Engineer: Which surface of the target does the binder cover?

Analyst: An exposed strand of a phosphoribosyltransferase domain-containing protein, with the loops and helices beside it. Every structure and binding outcome here is computed, not measured.

Engineer: The target sequence is MFRDRGHAGELLAALLERYRGQPGTVLLALPRGGVPVAASVANALALPLDVLLAHKIGAPGEPELAIGAVSVDGVVVLDQKAIAAMGISEAALETAISHEQVELLRRERLYRGDRPRLALSGQTVILIDDGLATGYTMLAAVRAVRRQQPASIVVAVPVALRETLDWLRAETDETVCVDMPKRLEAVGQFYEDFSQISDEQVIEELSR

The starting minibinder, our first reference, is MEIEVRYLDEEGEPHVLVVRPLPGGRALSVDVAAKGKRSVFVASLEEAREILRAAEARAVEITVRPGRQ

Predicted starting complex, target first:
Amino acid sequence: MFRDRGHAGELLAALLERYRGQPGTVLLALPRGGVPVAASVANALALPLDVLLAHKIGAPGEPELAIGAVSVDGVVVLDQKAIAAMGISEAALETAISHEQVELLRRERLYRGDRPRLALSGQTVILIDDGLATGYTMLAAVRAVRRQQPASIVVAVPVALRETLDWLRAETDETVCVDMPKRLEAVGQFYEDFSQISDEQVIEELSR
Amino acid sequence: MEIEVRYLDEEGEPHVLVVRPLPGGRALSVDVAAKGKRSVFVASLEEAREILRAAEARAVEITVRPGRQ
């Protein structure tokens, strides 16, 4: 049980000690919940921090059911079995994807302002979230980062199912995880304090 | 105290297992590298001992180092 996201980040940083102060290594947080985790890691290891926006795609009419994810860069991951099982039309799917991407672009402008993205080419990129449920959002982020030709991709999270980490390992170089429970219904179950993270908190962490 | 075990799995693939204590002394990090991939996770003392015992049974080399403090 993590006290809060900052505490989870401290524990995660202990597993990432080899990266302390290493030139050519950057942290990318998945907002909003991944940001305080990654900020704790960045402070502990003296590593630069940026964000990569990606969000799950909810089923039309049942937004709590994830059918995939999309990144701000337009990388889309879809659960084709779920889409087929629910009879989601191509048009409804395209609308859901477009809606999410419009919101991601708006949020990126909000968080980033005039600051340029950190360069990822040739870098070791450590992607951080507060935990993995389905893993769709993280997979979208992994694929978006891969397009930038990094030297290495690391996925680091405080909590995830082993099978979700194994699934992501096929497209990454390293997986790092503090707690791999046998069952995971929601990431928040593993936190004593899982309060929503505000946009202002995200902006503050990015400005240092 | 860091323990490194180099061993071969049943298919003959080399594995490198590194076990190190975490701050606080109640848990250890377990770092497994094989097939160009790496996984790092936390284990209890009992879990780490079981992992080490299984790996040592197939070991090609075992190295024990004083840990970095």

How do they meet?

Analyst: The binder's fourth strand runs along the target's, R38 pairing backbones with target D173 and T175, and V40 with T175 and C177. Binder L22, V40 and V42 rest against target L15, and F41 against M180.

Engineer: The first step combines L22→F, in the second strand, with R38→V. Does the binder hold on any differently?

Analyst: Yes, its predicted hold is far weaker. L22 touched target L15, while R38 lay against R18 and formed a salt bridge with E174. The variant has no reliable pose, so its contacts are unknown. Losing the bridge or crowding L15 could be responsible.

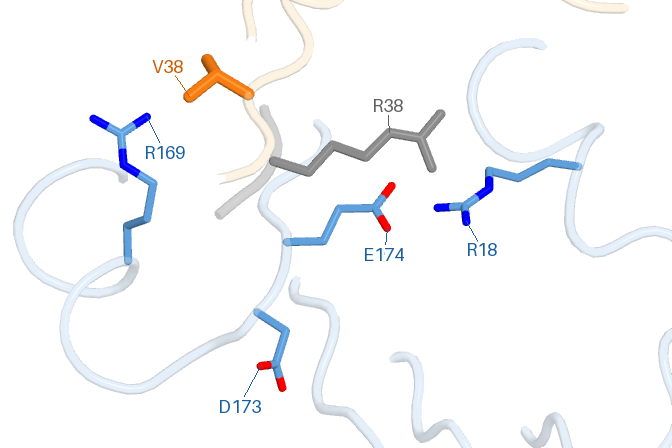
R38→V overlaid on the earlier pose near target R18, R169, D173 and E174, with the old side chain gray, the new one orange and target residues blue. These views use one predicted model apiece and draw its polar contacts as dashes; the text counts only contacts that most of the models share.

Engineer: Does R49→K, in the binder's helix, bind more or less avidly than the reference?

Analyst: About equally, by prediction. The charge stays positive and neither side chain makes steady contact with the target. R49 stays.

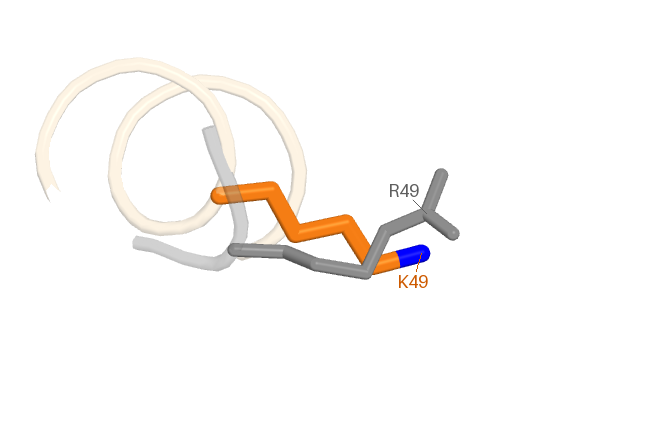
R49→K, with no target residue near enough to draw.

Engineer: Do A33→D, in the third strand, and F41→W raise, lower or preserve binding?

Analyst: They raise predicted binding, and both enter the reference. W41 keeps the contact with target M180 and adds C177. D33, unlike alanine, grazes target R169. That arginine gains a salt bridge and hydrogen bond with binder D31, and a hydrogen bond with K37's backbone. Meanwhile L22 leaves target L15, and hydrogen bonds from K37 to T172 and S39 to R169 disappear. Extra negative charge may help position R169, but this step cannot separate the changes.

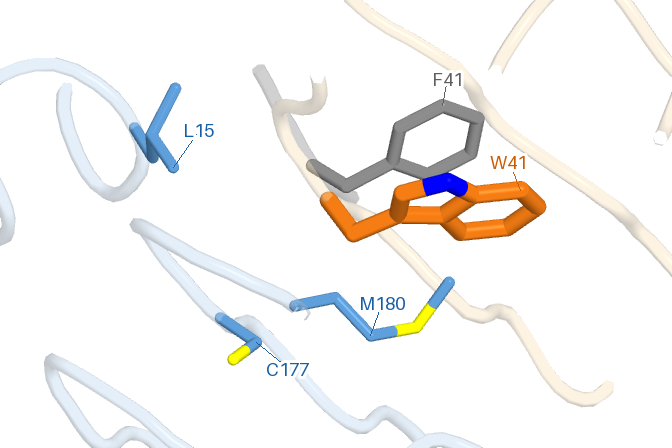
F41→W with target L15, C177 and M180.

Engineer: True or false: E47→D, in the helix, outperforms the reference.

Analyst: True, in the prediction, so D47 is carried forward. Both acids lie against target K182. The shorter one may sit more comfortably beside that lysine, though the contacts don't explain the gain.

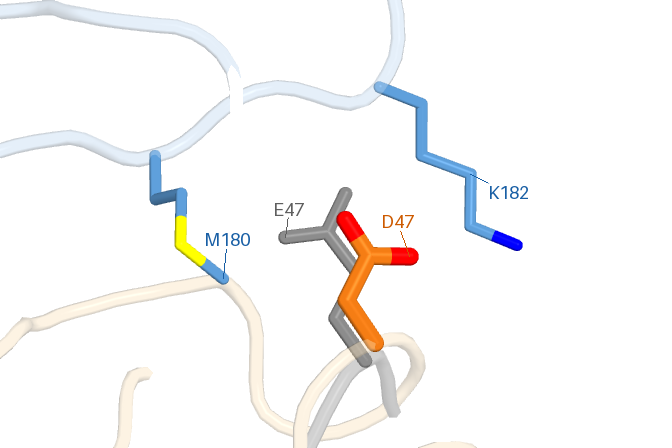
E47→D with target M180 and K182.

Engineer: With E13→Q in the second strand and V64→I in the fifth, does the hold change?

Analyst: Not really, as modelled. One removes a charge and the other adds a little bulk, but neither position engages the target before or after. Neither is kept.

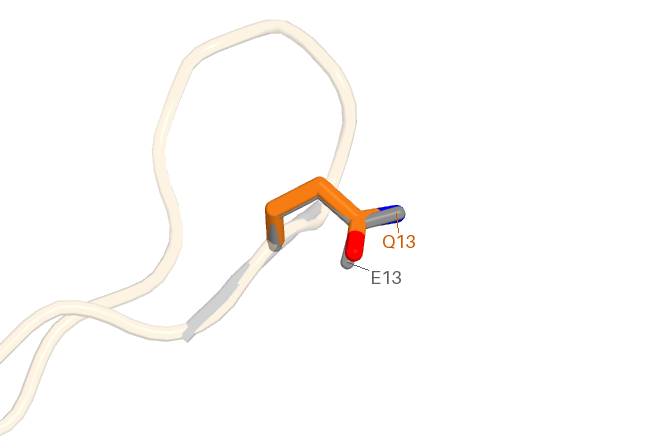
E13→Q, with no target residue close by.

Engineer: Is A27→V, in the third strand, more or less avid?

Analyst: Less avid, by prediction, so A27 stays. Neither residue has a steady target contact, yet binder V42 loses its backbone bond to target M180, D47 leaves K182 and I51 leaves R162, while K37 gains contact with R169. Perhaps the branched side chain disturbs the binder's own packing and shifts its helix.

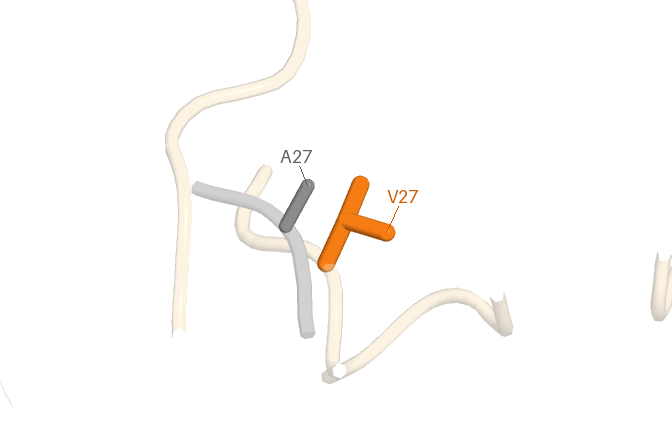
A27→V, with no target residue in drawing range.

Engineer: What do R6→E, in the first strand, and R53→M, in the helix, do to binding?

Analyst: They preserve it in the model. One charge is reversed and another removed, both at positions without lasting target contact. The reference stands.

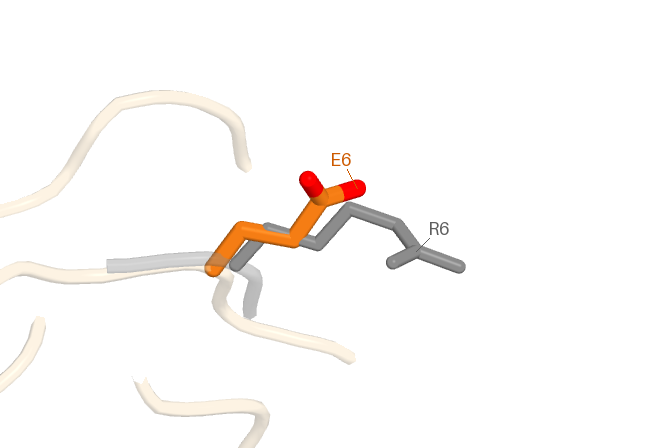
R6→E, with no target residue nearby.

Engineer: True or false: E50→D, in the helix, beats the reference.

Analyst: False, they are predicted to roughly tie. Either acid forms a salt bridge with target K182, so charge seems to matter more than length here. E50 remains.

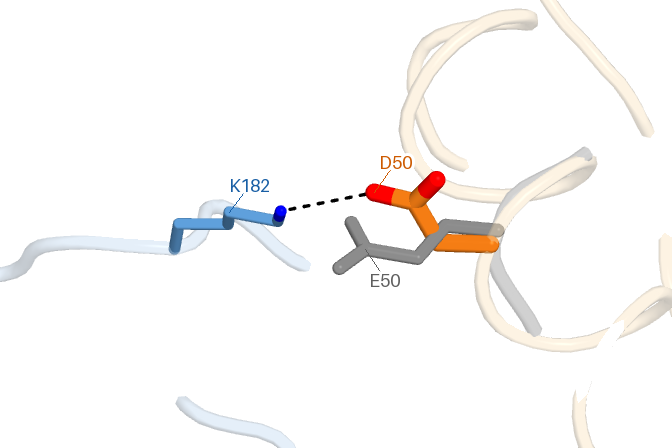
E50→D with target K182.

Engineer: If we swap in R53→M alone, is the grip different?

Analyst: No, the computed grip is much the same. Neither the charged arginine nor the nonpolar methionine engages the target, and R53 is retained.

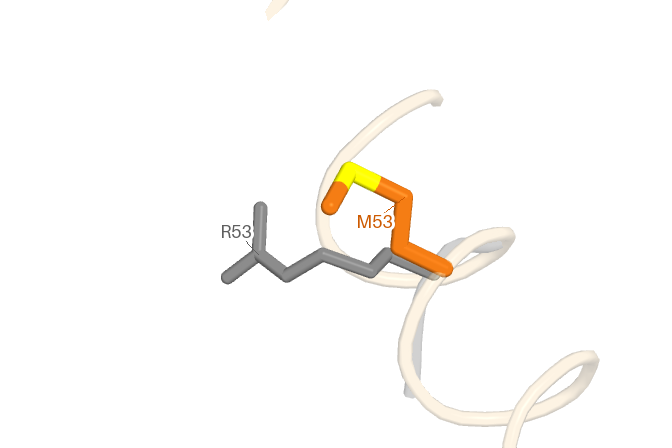
R53→M, with no target residue close enough to show.

Engineer: Does D33→Q bind more or less avidly?

Analyst: Far less avidly, in the prediction, so D33 stays. Neutral glutamine loses the light touch on target R169, and the bonds from binder D31 and K37's backbone to R169 go too. The starting hydrogen bonds of K37 to T172 and S39 to R169 return, as does V40's contact with L15. Since alanine also lacked the D31 bridge, I infer that aspartate's charge helps organize this region.

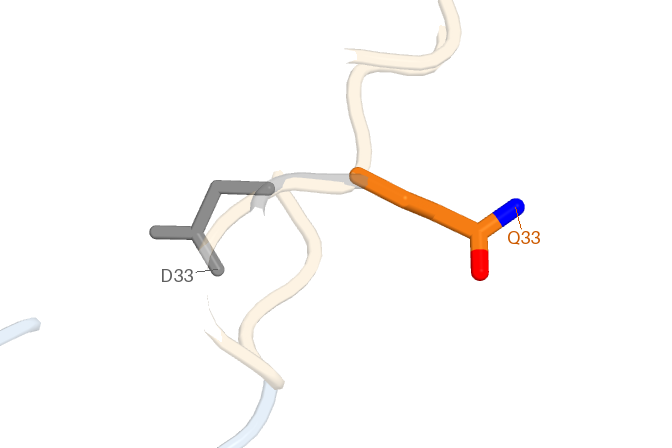
D33→Q, with the old binder overlaid on the new pose and no target residue near enough to draw.

Engineer: Does A57→R, in the helix, raise, lower or preserve binding?

Analyst: It preserves predicted binding. The long, positive side chain finds no steady partner on the target, just as alanine found none. It is not adopted.

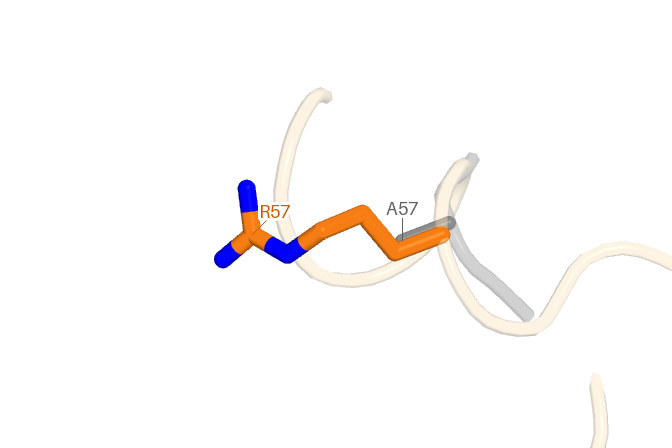
A57→R, with no target residue within range.

Engineer: True or false: K37→V, in the fourth strand, outperforms the reference.

Analyst: False, it is predicted to underperform, and K37 stays. Lysine hydrogen-bonds to the backbone of target R169 and A170 and lies against T172 and D173. Valine cannot donate side-chain hydrogen bonds, and sits against R18 and E174 instead. Binder R38 moves from R18 to R169, bonding to its backbone but facing its like charge, and D31 loses its hydrogen bond there. This end of the strand apparently slips without the lysine.

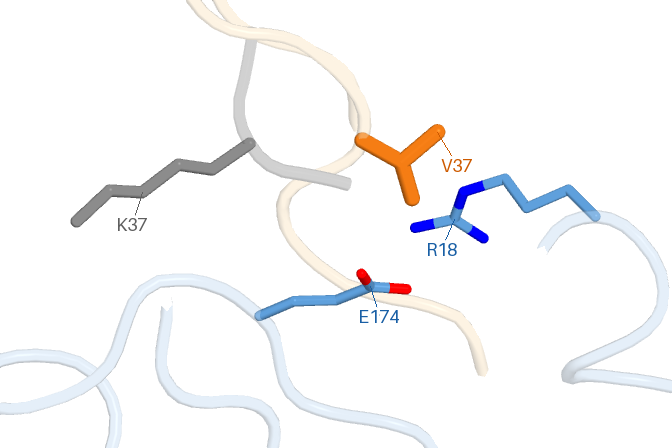
K37→V with target R18 and E174, the old binder overlaid on the new pose.

Engineer: With K37→R and D47→E together, does the binder hold differently?

Analyst: Yes, the modelled hold weakens, and both are dropped. R37 keeps its backbone bond to target R169 and its contacts with A170 and D173, but loses T172 and the bond to R169's backbone. Binder D31 gains packing against R169, and E47 still touches K182. Glutamate already fared worse than aspartate at 47, so arginine cannot be assigned the blame.

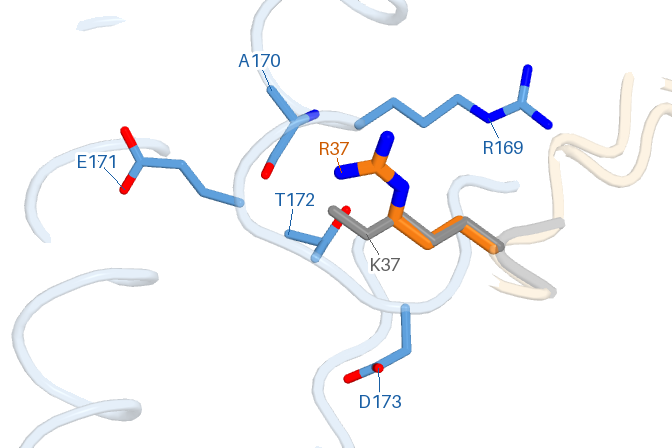
K37→R with target R169, A170, E171, T172 and D173.

Engineer: Is R38→D more or less avid than the reference?

Analyst: Far less avid, by prediction, with no dependable pose to inspect. Aspartate might seem to relieve the like-charge pairing with target R18, but it would replace the E174 salt bridge with repulsion. It is also a poor strand former, which could weaken pairing with D173 and T175. Valine here would lack the bridge too. R38 stays.

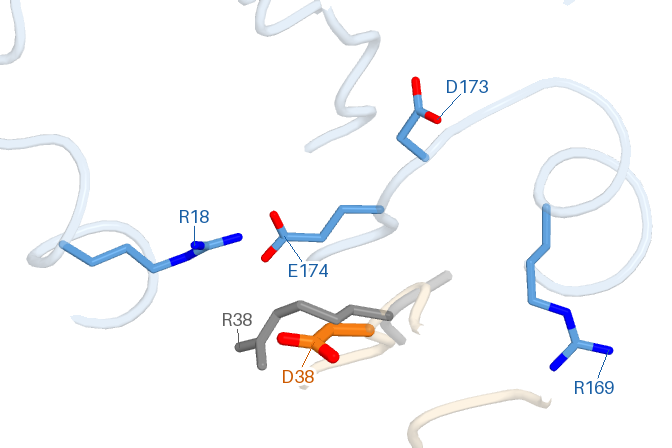
R38→D with target R18, R169, D173 and E174.

Engineer: What does going back with W41→F do to binding?

Analyst: Predicted binding is preserved, and the reference keeps W41. Either ring rests on target M180, although binder S39 loses its hydrogen bond to T175. This suggests the earlier paired gain came mainly from A33→D.

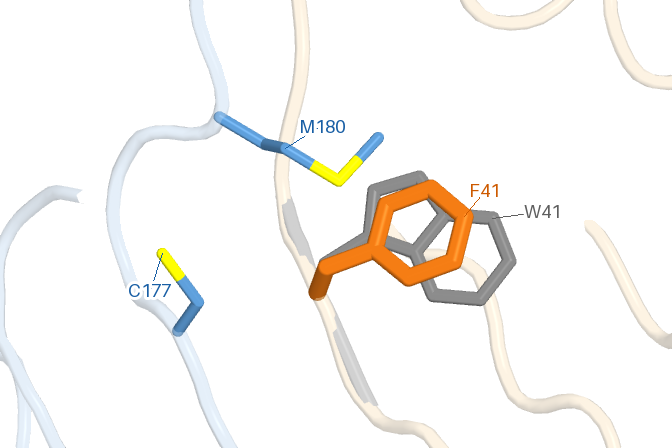
W41→F with target C177 and M180.

Engineer: True or false: K37→N with V40→N beats the reference.

Analyst: False, it is predicted to fall far short, and no trustworthy pose emerges. Asparagine may be too short for lysine's bonds to target R169 and A170. At 40, it replaces a nonpolar strand former that touched V176 and paired with T175 and C177. Either change could account for the loss, and neither is kept.

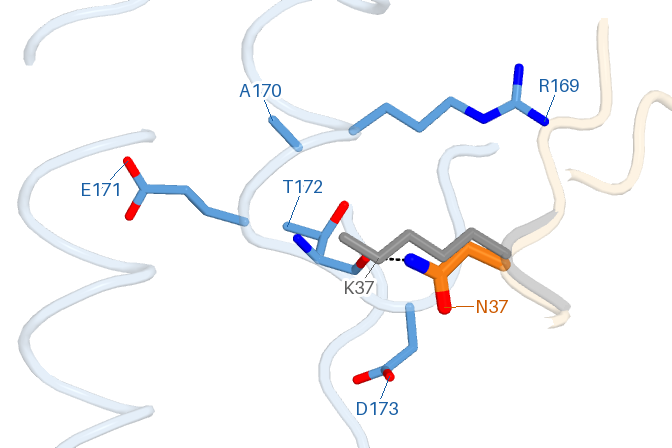
K37→N with target R169, A170, E171, T172 and D173.

Engineer: Which design is best overall?

Analyst: The one carrying A33→D, F41→W and E47→D. It is predicted to bind far better than the start, with a confidently modelled interface.

Its sequence is MEIEVRYLDEEGEPHVLVVRPLPGGRALSVDVDAKGKRSVWVASLEDAREILRAAEARAVEITVRPGRQ

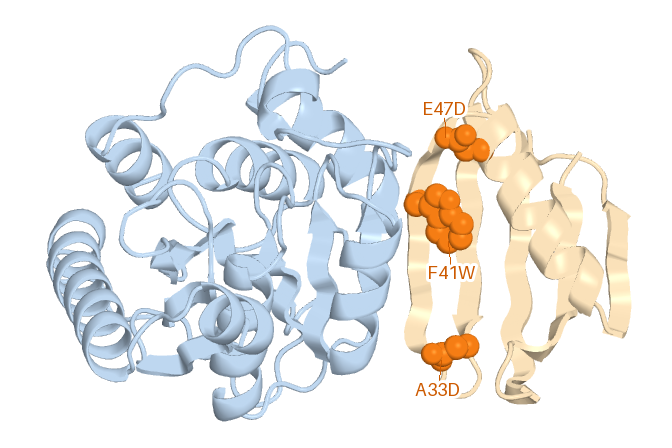
The final complex, with the target pale blue, the binder pale orange and side chains that differ from the start as orange spheres.

Engineer: What does this target want from a binder?

Analyst: The predictions favor a strand whose backbone pairs along target D173, T175, C177 and M180. On the binder, they favor lysine at 37 to reach the backbone of R169 and A170, arginine at 38 for E174, and either aromatic tested at 41 for M180. Valines at 40 and 42 supply nonpolar contact with V176 and L15, though neither was changed alone.

Acidic side chains suit the flanking positive charges: D31, supported by D33, for target R169, and D47 with either acid at 50 for K182. Binder I51 adds contact with target R162. The predictions argue against neutral residues at 33, valine at 27 or 37, aspartate at 38 and glutamate at 47, while the changes at 6, 13, 49, 53, 57 and 64 make little difference.